# Designing a minibinder for a UbiC-associated domain

A protein surface built from strands and loops poses a mixed chemical problem. Its backbone and polar side chains need hydrogen-bond partners once water is displaced, its hydrophobic groups need a matching shape, and its charges need tolerable neighbours. Here that surface belonged to a UbiC transcription regulator-associated domain-containing protein from Streptomyces.

Target sequence, possibly a single domain of the protein: MRNSTPYTRDQGIGWSEYRLDKRFEKVRADAELAGLFECETGEWLLARHFVFHDNDQPTQMSTSYVRWSDVAGTPVADPINEPWPGGTQAQMASLGIRVTRVTESFTAGMPTQLEAATLRIGSGVPVLRYTRRHIADTGRIVEVAHSIVRRGDTTIVDFVIDLDD

Starting minibinder, 79 residues: SEPGLYRVLQVDVDIDMSDPEFADITIELKLRDEDGRIRRAEARFRPRKDDGGEIARIVSAAMALALLANRPVELRLDN

A model of the two together, with the target as the first chain:
């Protein structure tokens, strides 16, 4: 199973000056998160807020939610242990949770004012938004992440994809 | 198939590693055609779990489409 970051961290590209700002807090699941987790509204979650930087440029904001009951009292609940080698899948494995399925949903959208300020982009510059779920072998949804990735300027590219086998 | 211009509105990726030998990967696209109509397209892949290069290629294709979201892209869709 691939690492939860969009594309650069999974590719094993050597190094350089990455910085990770991190802030953890307990929250109650609102209706949206309860729907995504398939849990009751008001369930305690750990919200793990991250801002990723490459050479002092913020490139991605992410908020990862995990169920508090799964992580309380474990190293996963302590931000000192981030970044975690192997990402969320390895974190879940350390808790005895075997992740077998990942879903990701990507859209383009406009940043909020706070997001634009955090990513140092203009408010009219679209971002890539995605929501990821990690799903255990039991069918239990054990992580939901909302991420926003800074998009650079791109040339429109024509390409052909045969999507049927 | 003939290419057409579409705007990619949403890309959904489902990676299911439950099978002991194969990954079941589905990429679903929500598109808007030149007439403004919503279309959906789906591709399914079943690479071996130990073929990390093929899995990476499939996921990278989905990511490339997502990075072009809300921009015109030329796609060929099989009917």
């Amino acid at each position: 199973m691939r690492n939860s970051t969009p594309y650069t961290r999974d590719q094993g590209i050597g190094w350089s000056e990455y910085r990770l700002d991190k802030r953890f807090e307990k929250v109650r699941a609102d209706a949206e998160l309860a729907g995504l987790f398939e849990c009751e509204t008001g369930e305690w979650l750990l919200a793990r807020h991250f801002v990723f930087h490459d050479n002092d440029q913020p490139t991605q904001m992410s908020t990862s939610y995990v169920r508090w009951s799964d992580v309380a009292g474990t190293p996963v609940a302590d931000p000192i242990n981030e970044p975690w080698p192997g990402g969320t899948q390895a974190q879940m494995a350390s808790l005895g949770i075997r992740v077998t399925r990942v879903t990701e949903s990507f859209t383009a959208g406009m940043p909020t004012q706070l997001e634009a300020a955090t990513l140092r982009i203009g408010s009219g510059v679209p971002v890539l938004r995605y929501t990821r779920r990690h799903i255990a072998d039991t069918g239990r949804i054990v992580e939901v992440a909302h991420s926003i990735v800074r998009r650079g300027d791109t040339t429109i590219v024509d390409f052909v994809i045969d999507l049927d086998d | 198939s003939e290419p057409g211009l579409y705007r990619v509105l949403q890309v959904d990726v489902d990676i299911d590693m439950s099978d002991p030998e194969f990954a079941d990967i589905t990429i679903e696209l929500k598109l808007r055609d030149e007439d403004g109509r919503i279309r959906r397209a789906e591709a399914r892949f079943r690479p071996r779990k130990d073929d990390g290069g093929e899995i990476a290629r499939i996921v990278s294709a989905a990511m490339a489409l997502a990075l072009l979201a809300n921009r015109p892209v030329e796609l060929r869709l099989d009917n």

All structures were predicted, and all outcomes were computed from them rather than measured. Each mutant was made from the working design, meaning the best design up to that point. Residues below belong to the binder unless marked as the target's.

## The first strand

The first mutant combined D12->R/E74->F. D12, on the binder's first strand, had hydrogen-bonded to target S105, while E74 on the fourth strand lay near the like charge of target D158. The modelled interaction became far weaker. No reliable bound arrangement emerged, so neither edit could be singled out as the cause.

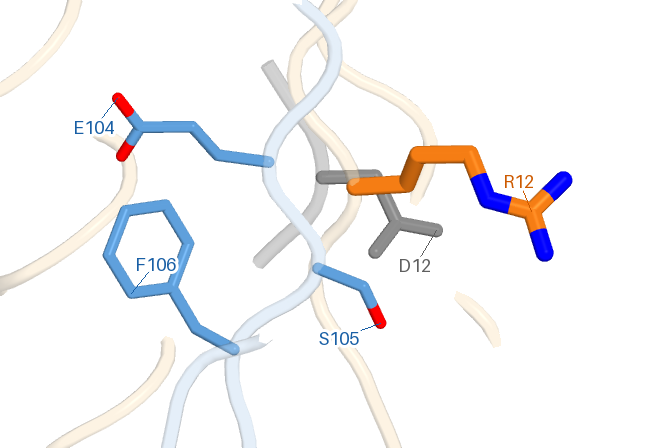
D12->R is shown with target E104, S105 and F106, with the old side chain in gray, the new one in orange and target residues in blue. Each close-up shows one of several predicted models, with close polar atoms joined by dashes; a bond that most other predictions lack is treated as absent in the text.

D14->N replaced an aspartate that formed a salt bridge with target R101 and rested against target T103. This weakened the modelled interaction. The neutral asparagine touched target R101 without the salt bridge, and the binder shifted, losing the backbone hydrogen bond from L67 to target R151. Either the lost charge pair or the shift could have contributed.

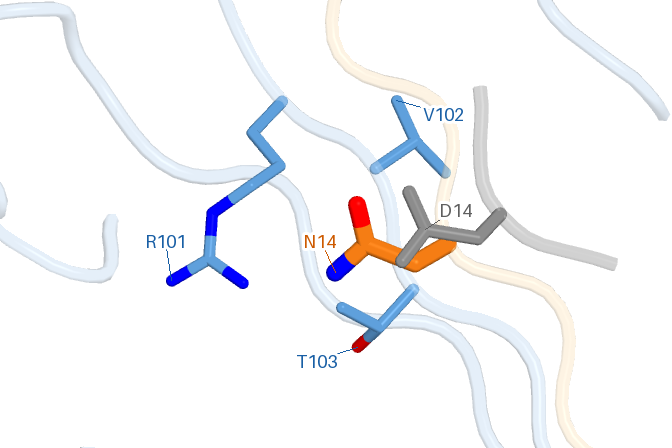
D14->N is shown beside target R101, V102 and T103.

Further along the strand, D16->S shortened a side chain that leaned on target R101. The predicted interaction was weaker. Serine only grazed target T100 and R101, suggesting that aspartate's particular size and chemistry suited this spot.

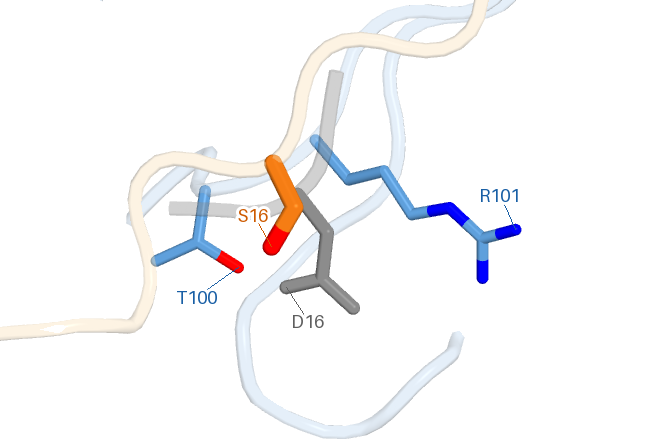
D16->S is shown with target T100 and R101.

D14->Q/A56->W changed the salt-bridge partner of target R101 together with a helix alanine that had no consistent target contact. The modelled interaction stayed about the same, and the edits were not kept. Q14 merely brushed target V102 and T103, W56 reached target T5, and the repositioned binder gained a salt bridge from R39 to target D165. New contacts may have offset the missing charge pair at position 14.

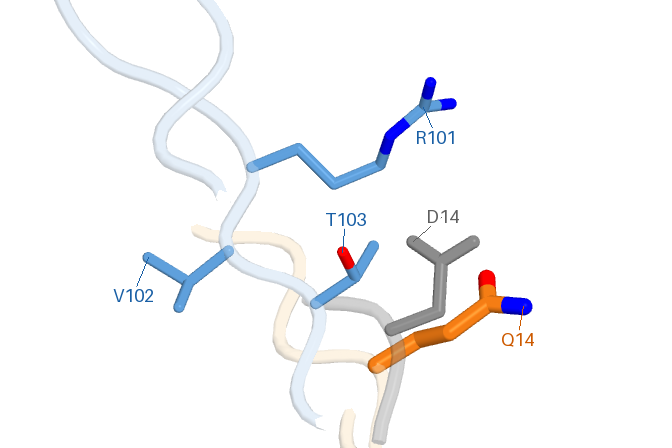
D14->Q is shown with target R101, V102 and T103.

V11->L added one carbon to a residue that lay against target F106 and shared a backbone hydrogen bond with it. The modelled interaction grew far stronger, and this mutant became the working design. Leucine made the same kinds of contact, so these alone did not explain the gain. Its longer hydrophobic side chain may have fitted the aromatic ring more closely.

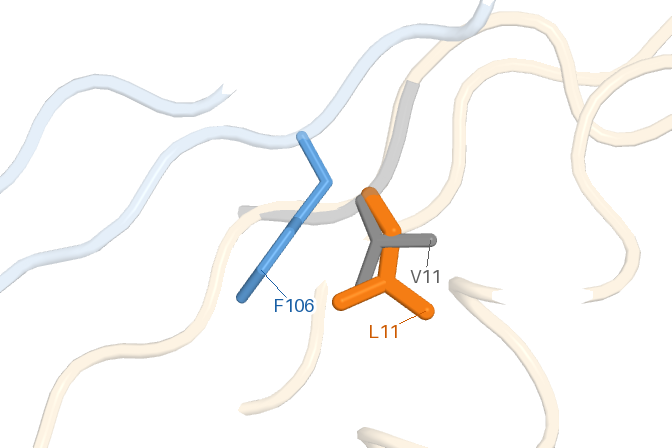
V11->L is shown next to target F106.

## The helix and the neighbouring strands

In L67->W/R71->Y, the first edit fell on a helix residue whose backbone hydrogen-bonded to target R151. The second replaced a loop arginine that sat near that same positive residue and hydrogen-bonded to target T154. A weaker modelled interaction resulted. W67 spread across target L128, V149, R150 and R151, but Y71 hardly reached the target, and the binder moved, losing the hydrogen bond from A69 to target R151. The added bulk may have disturbed the existing fit.

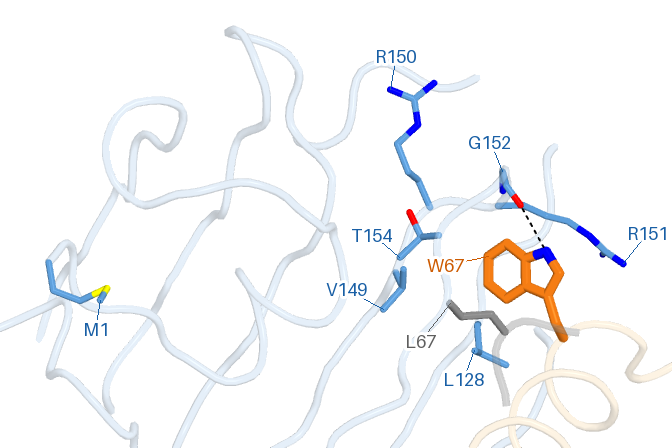
L67->W is shown among target residues including L128, V149, R150 and R151.

D16->E lengthened the acidic side chain resting on target R101. The modelled interaction turned out far weaker. Glutamate actually gained a salt bridge to target R101, although A69 lost its hydrogen bond to target R151. The contacts did not account for so large a drop, but together with the serine result it suggested a preference for aspartate's geometry.

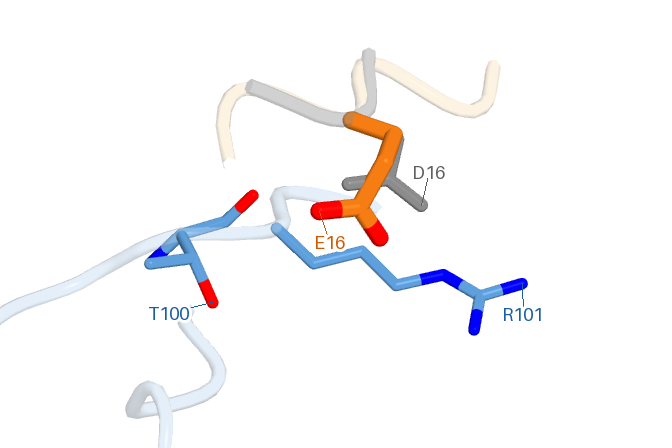
D16->E is shown beside target T100 and R101.

Two leucines were trimmed in L65->V/L75->A. L65 on the helix had contacted target F159, and L75 on the fourth strand had skimmed target F159 and I161. The predicted interaction weakened. Neither smaller residue held a lasting target contact, and the binder shifted, plausibly because it had lost hydrophobic support.

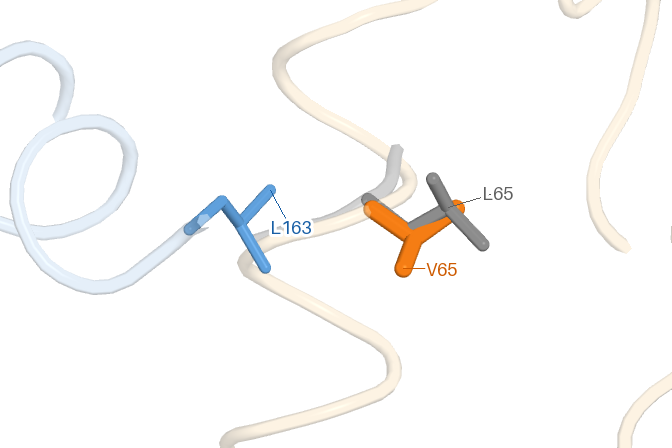
L65->V is shown with target L163, with the old binder overlaid on the new pose.

L11->V/A43->R restored valine beside target F106 and replaced a third-strand alanine that nestled against target L163. The modelled interaction was much weaker. V11 kept its backbone hydrogen bond but no longer packed against target F106, while R43 touched target L163 and hydrogen-bonded to the backbone of target D162. The earlier single edit at position 11 made the loss of leucine a likely contributor, leaving the arginine's effect unresolved.

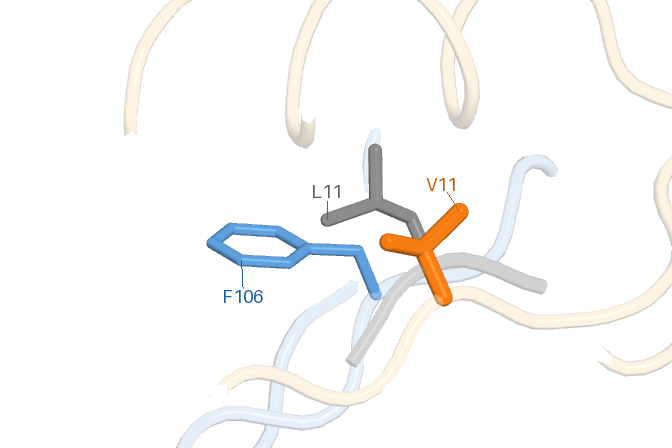
L11->V is shown with target F106.

D12->N removed the charge from a first-strand residue that both hydrogen-bonded to and lay against target S105. This made the modelled interaction weaker. Asparagine retained the hydrogen bond but not the packing, and L65 lost contact with target F159. A hydrogen bond alone apparently did not replace what aspartate supplied.

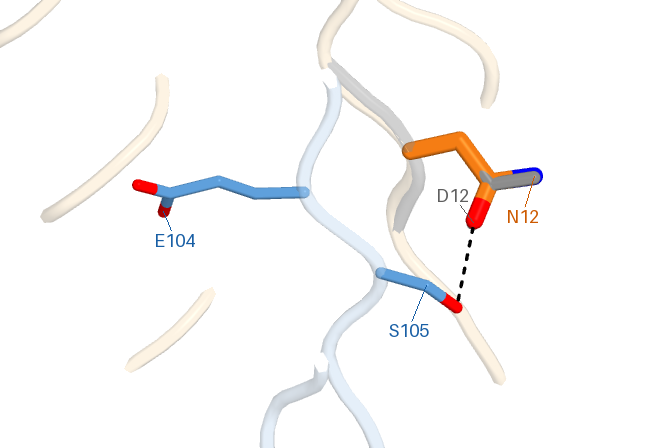
D12->N is shown with target E104 and S105, with the old binder overlaid on the new pose.

Back on the helix, L65->M exchanged the branched side chain touching target F159 for a flexible, unbranched one. The predicted interaction lost strength. Methionine found no stable partner on the target, and the binder moved. As with the valine-containing mutant, this hinted that leucine's shape helped position the helix.

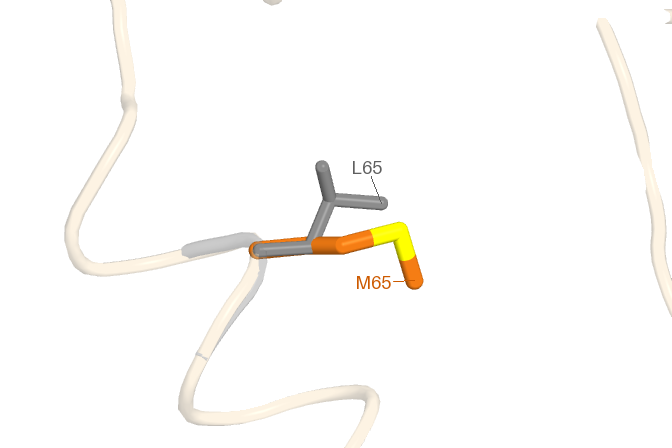
L65->M is shown with the old binder overlaid on the new pose and no target residue near enough to draw.

I15->T/A56->R introduced two polar side chains. I15 had shared a backbone hydrogen bond with target V102, whereas A56 had no regular target contact. The modelled interaction strengthened, and both edits entered the working design. T15 kept the backbone bond, R56 made no lasting contact, and L65 lost its contact with target F159. The contacts did not explain the gain, and neither edit was tested alone.

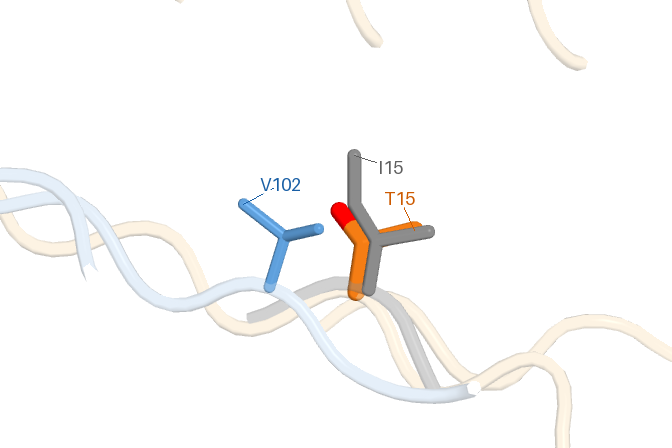
I15->T is shown beside target V102.

## Around the loop and the edges of the interface

S18->H/A64->I enlarged a loop serine hydrogen-bonded to target T100 and a helix alanine tucked against target V157 and F159. The modelled interaction weakened sharply. H18 kept the hydrogen bond and added packing, but I64 packed against only target V157, and both R39 and L77 lost contact with target D165. Crowding at position 64 was a plausible cause, though the histidine could not be excluded.

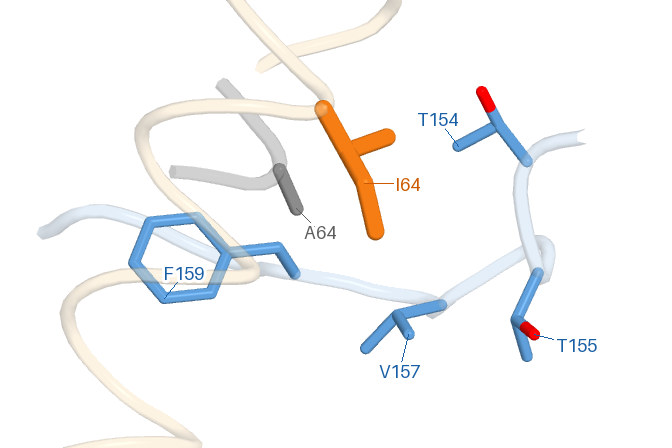
A64->I is shown with target T154, T155, V157 and F159.

On the third strand, R40->Y replaced an arginine in glancing contact with target D164 and D165. The modelled interaction was essentially unchanged, and the working design kept arginine. Tyrosine made no persistent target contact, consistent with a peripheral position. L29, R39 and E42 lost contacts with the target's last three residues, at little apparent cost.

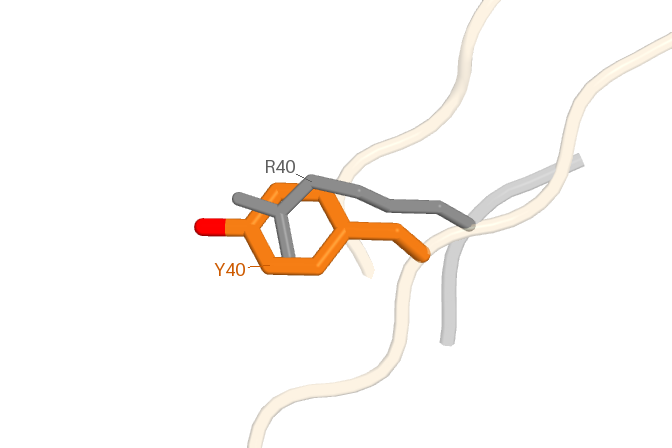
R40->Y is shown with no target residue close enough to draw.

L9->F put an aromatic ring on the first strand, where leucine had only skirted target F106 and T107. The predicted interaction came out weaker. Phenylalanine touched them just as lightly, and L29, R39 and E42 lost their contacts with the target's tail. Those same losses had been tolerated in the preceding mutant, so the cause remained unclear.

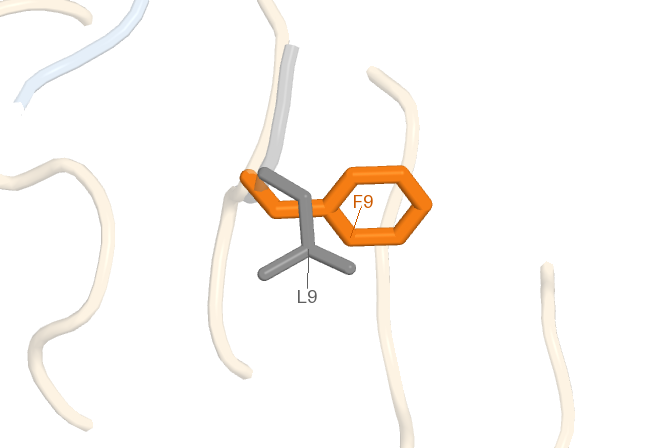
L9->F is shown with no target residue within drawing distance.

M17->Y altered a loop residue that shared a backbone hydrogen bond with target T100. The strength of the modelled interaction held about level, and the edit was not carried forward. Tyrosine kept that bond and also lay against target T100, while S18 lost its hydrogen bond there. The gains and losses may have cancelled.

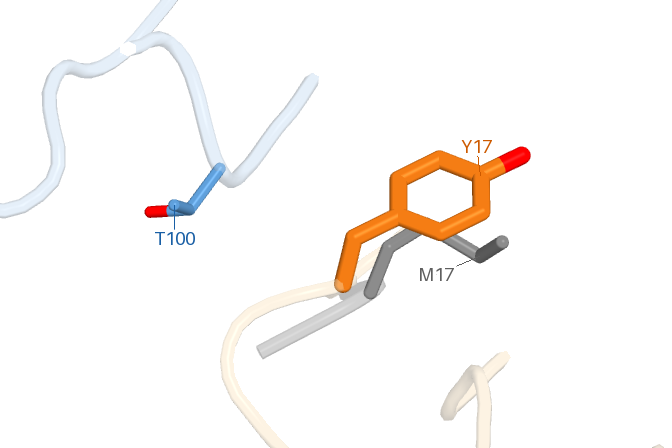
M17->Y is shown next to target T100.

## The interface as a whole

The best design overall carried V11->L/I15->T/A56->R, and its modelled interaction was far stronger than that of the starting design.

Final sequence: SEPGLYRVLQLDVDTDMSDPEFADITIELKLRDEDGRIRRAEARFRPRKDDGGEIRRIVSAAMALALLANRPVELRLDN

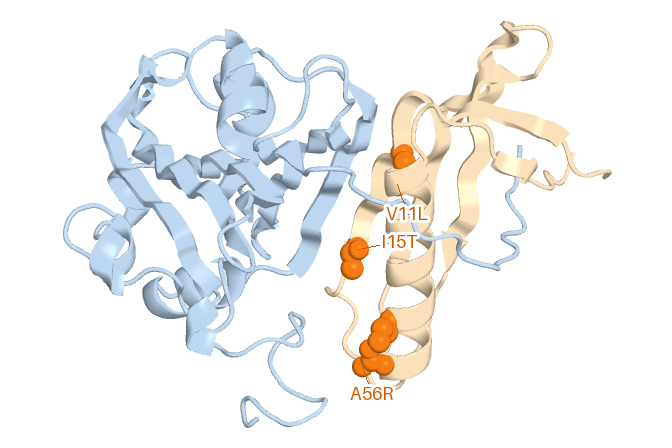
The whole final complex is shown with the target in pale blue, the binder in pale orange and the side chains that differ from the start as orange spheres.

The predictions favored a binder whose first strand paired with the target's, with backbone hydrogen bonds joining positions 11, 13, 15 and 17 to target F106, E104, V102 and T100. The clearest gain came from leucine rather than valine at position 11, against target F106. Aspartate was preferred at 12, beside target S105, and at 16, beside target R101. It also outperformed asparagine at 14. T15 and R56 were favored as a pair.

Elsewhere, the favored design kept small alanines at 43 and 64, against target L163 and target V157 and F159 respectively, along with leucines at 65 and 67. Of these four positions, only 65 was tested alone. The predictions argued against resizing D16, replacing L65, placing phenylalanine at 9 or, more tentatively, adding bulk at 64 and 67. An extra salt bridge or a broader contact surface did not by itself bring a stronger modelled interaction.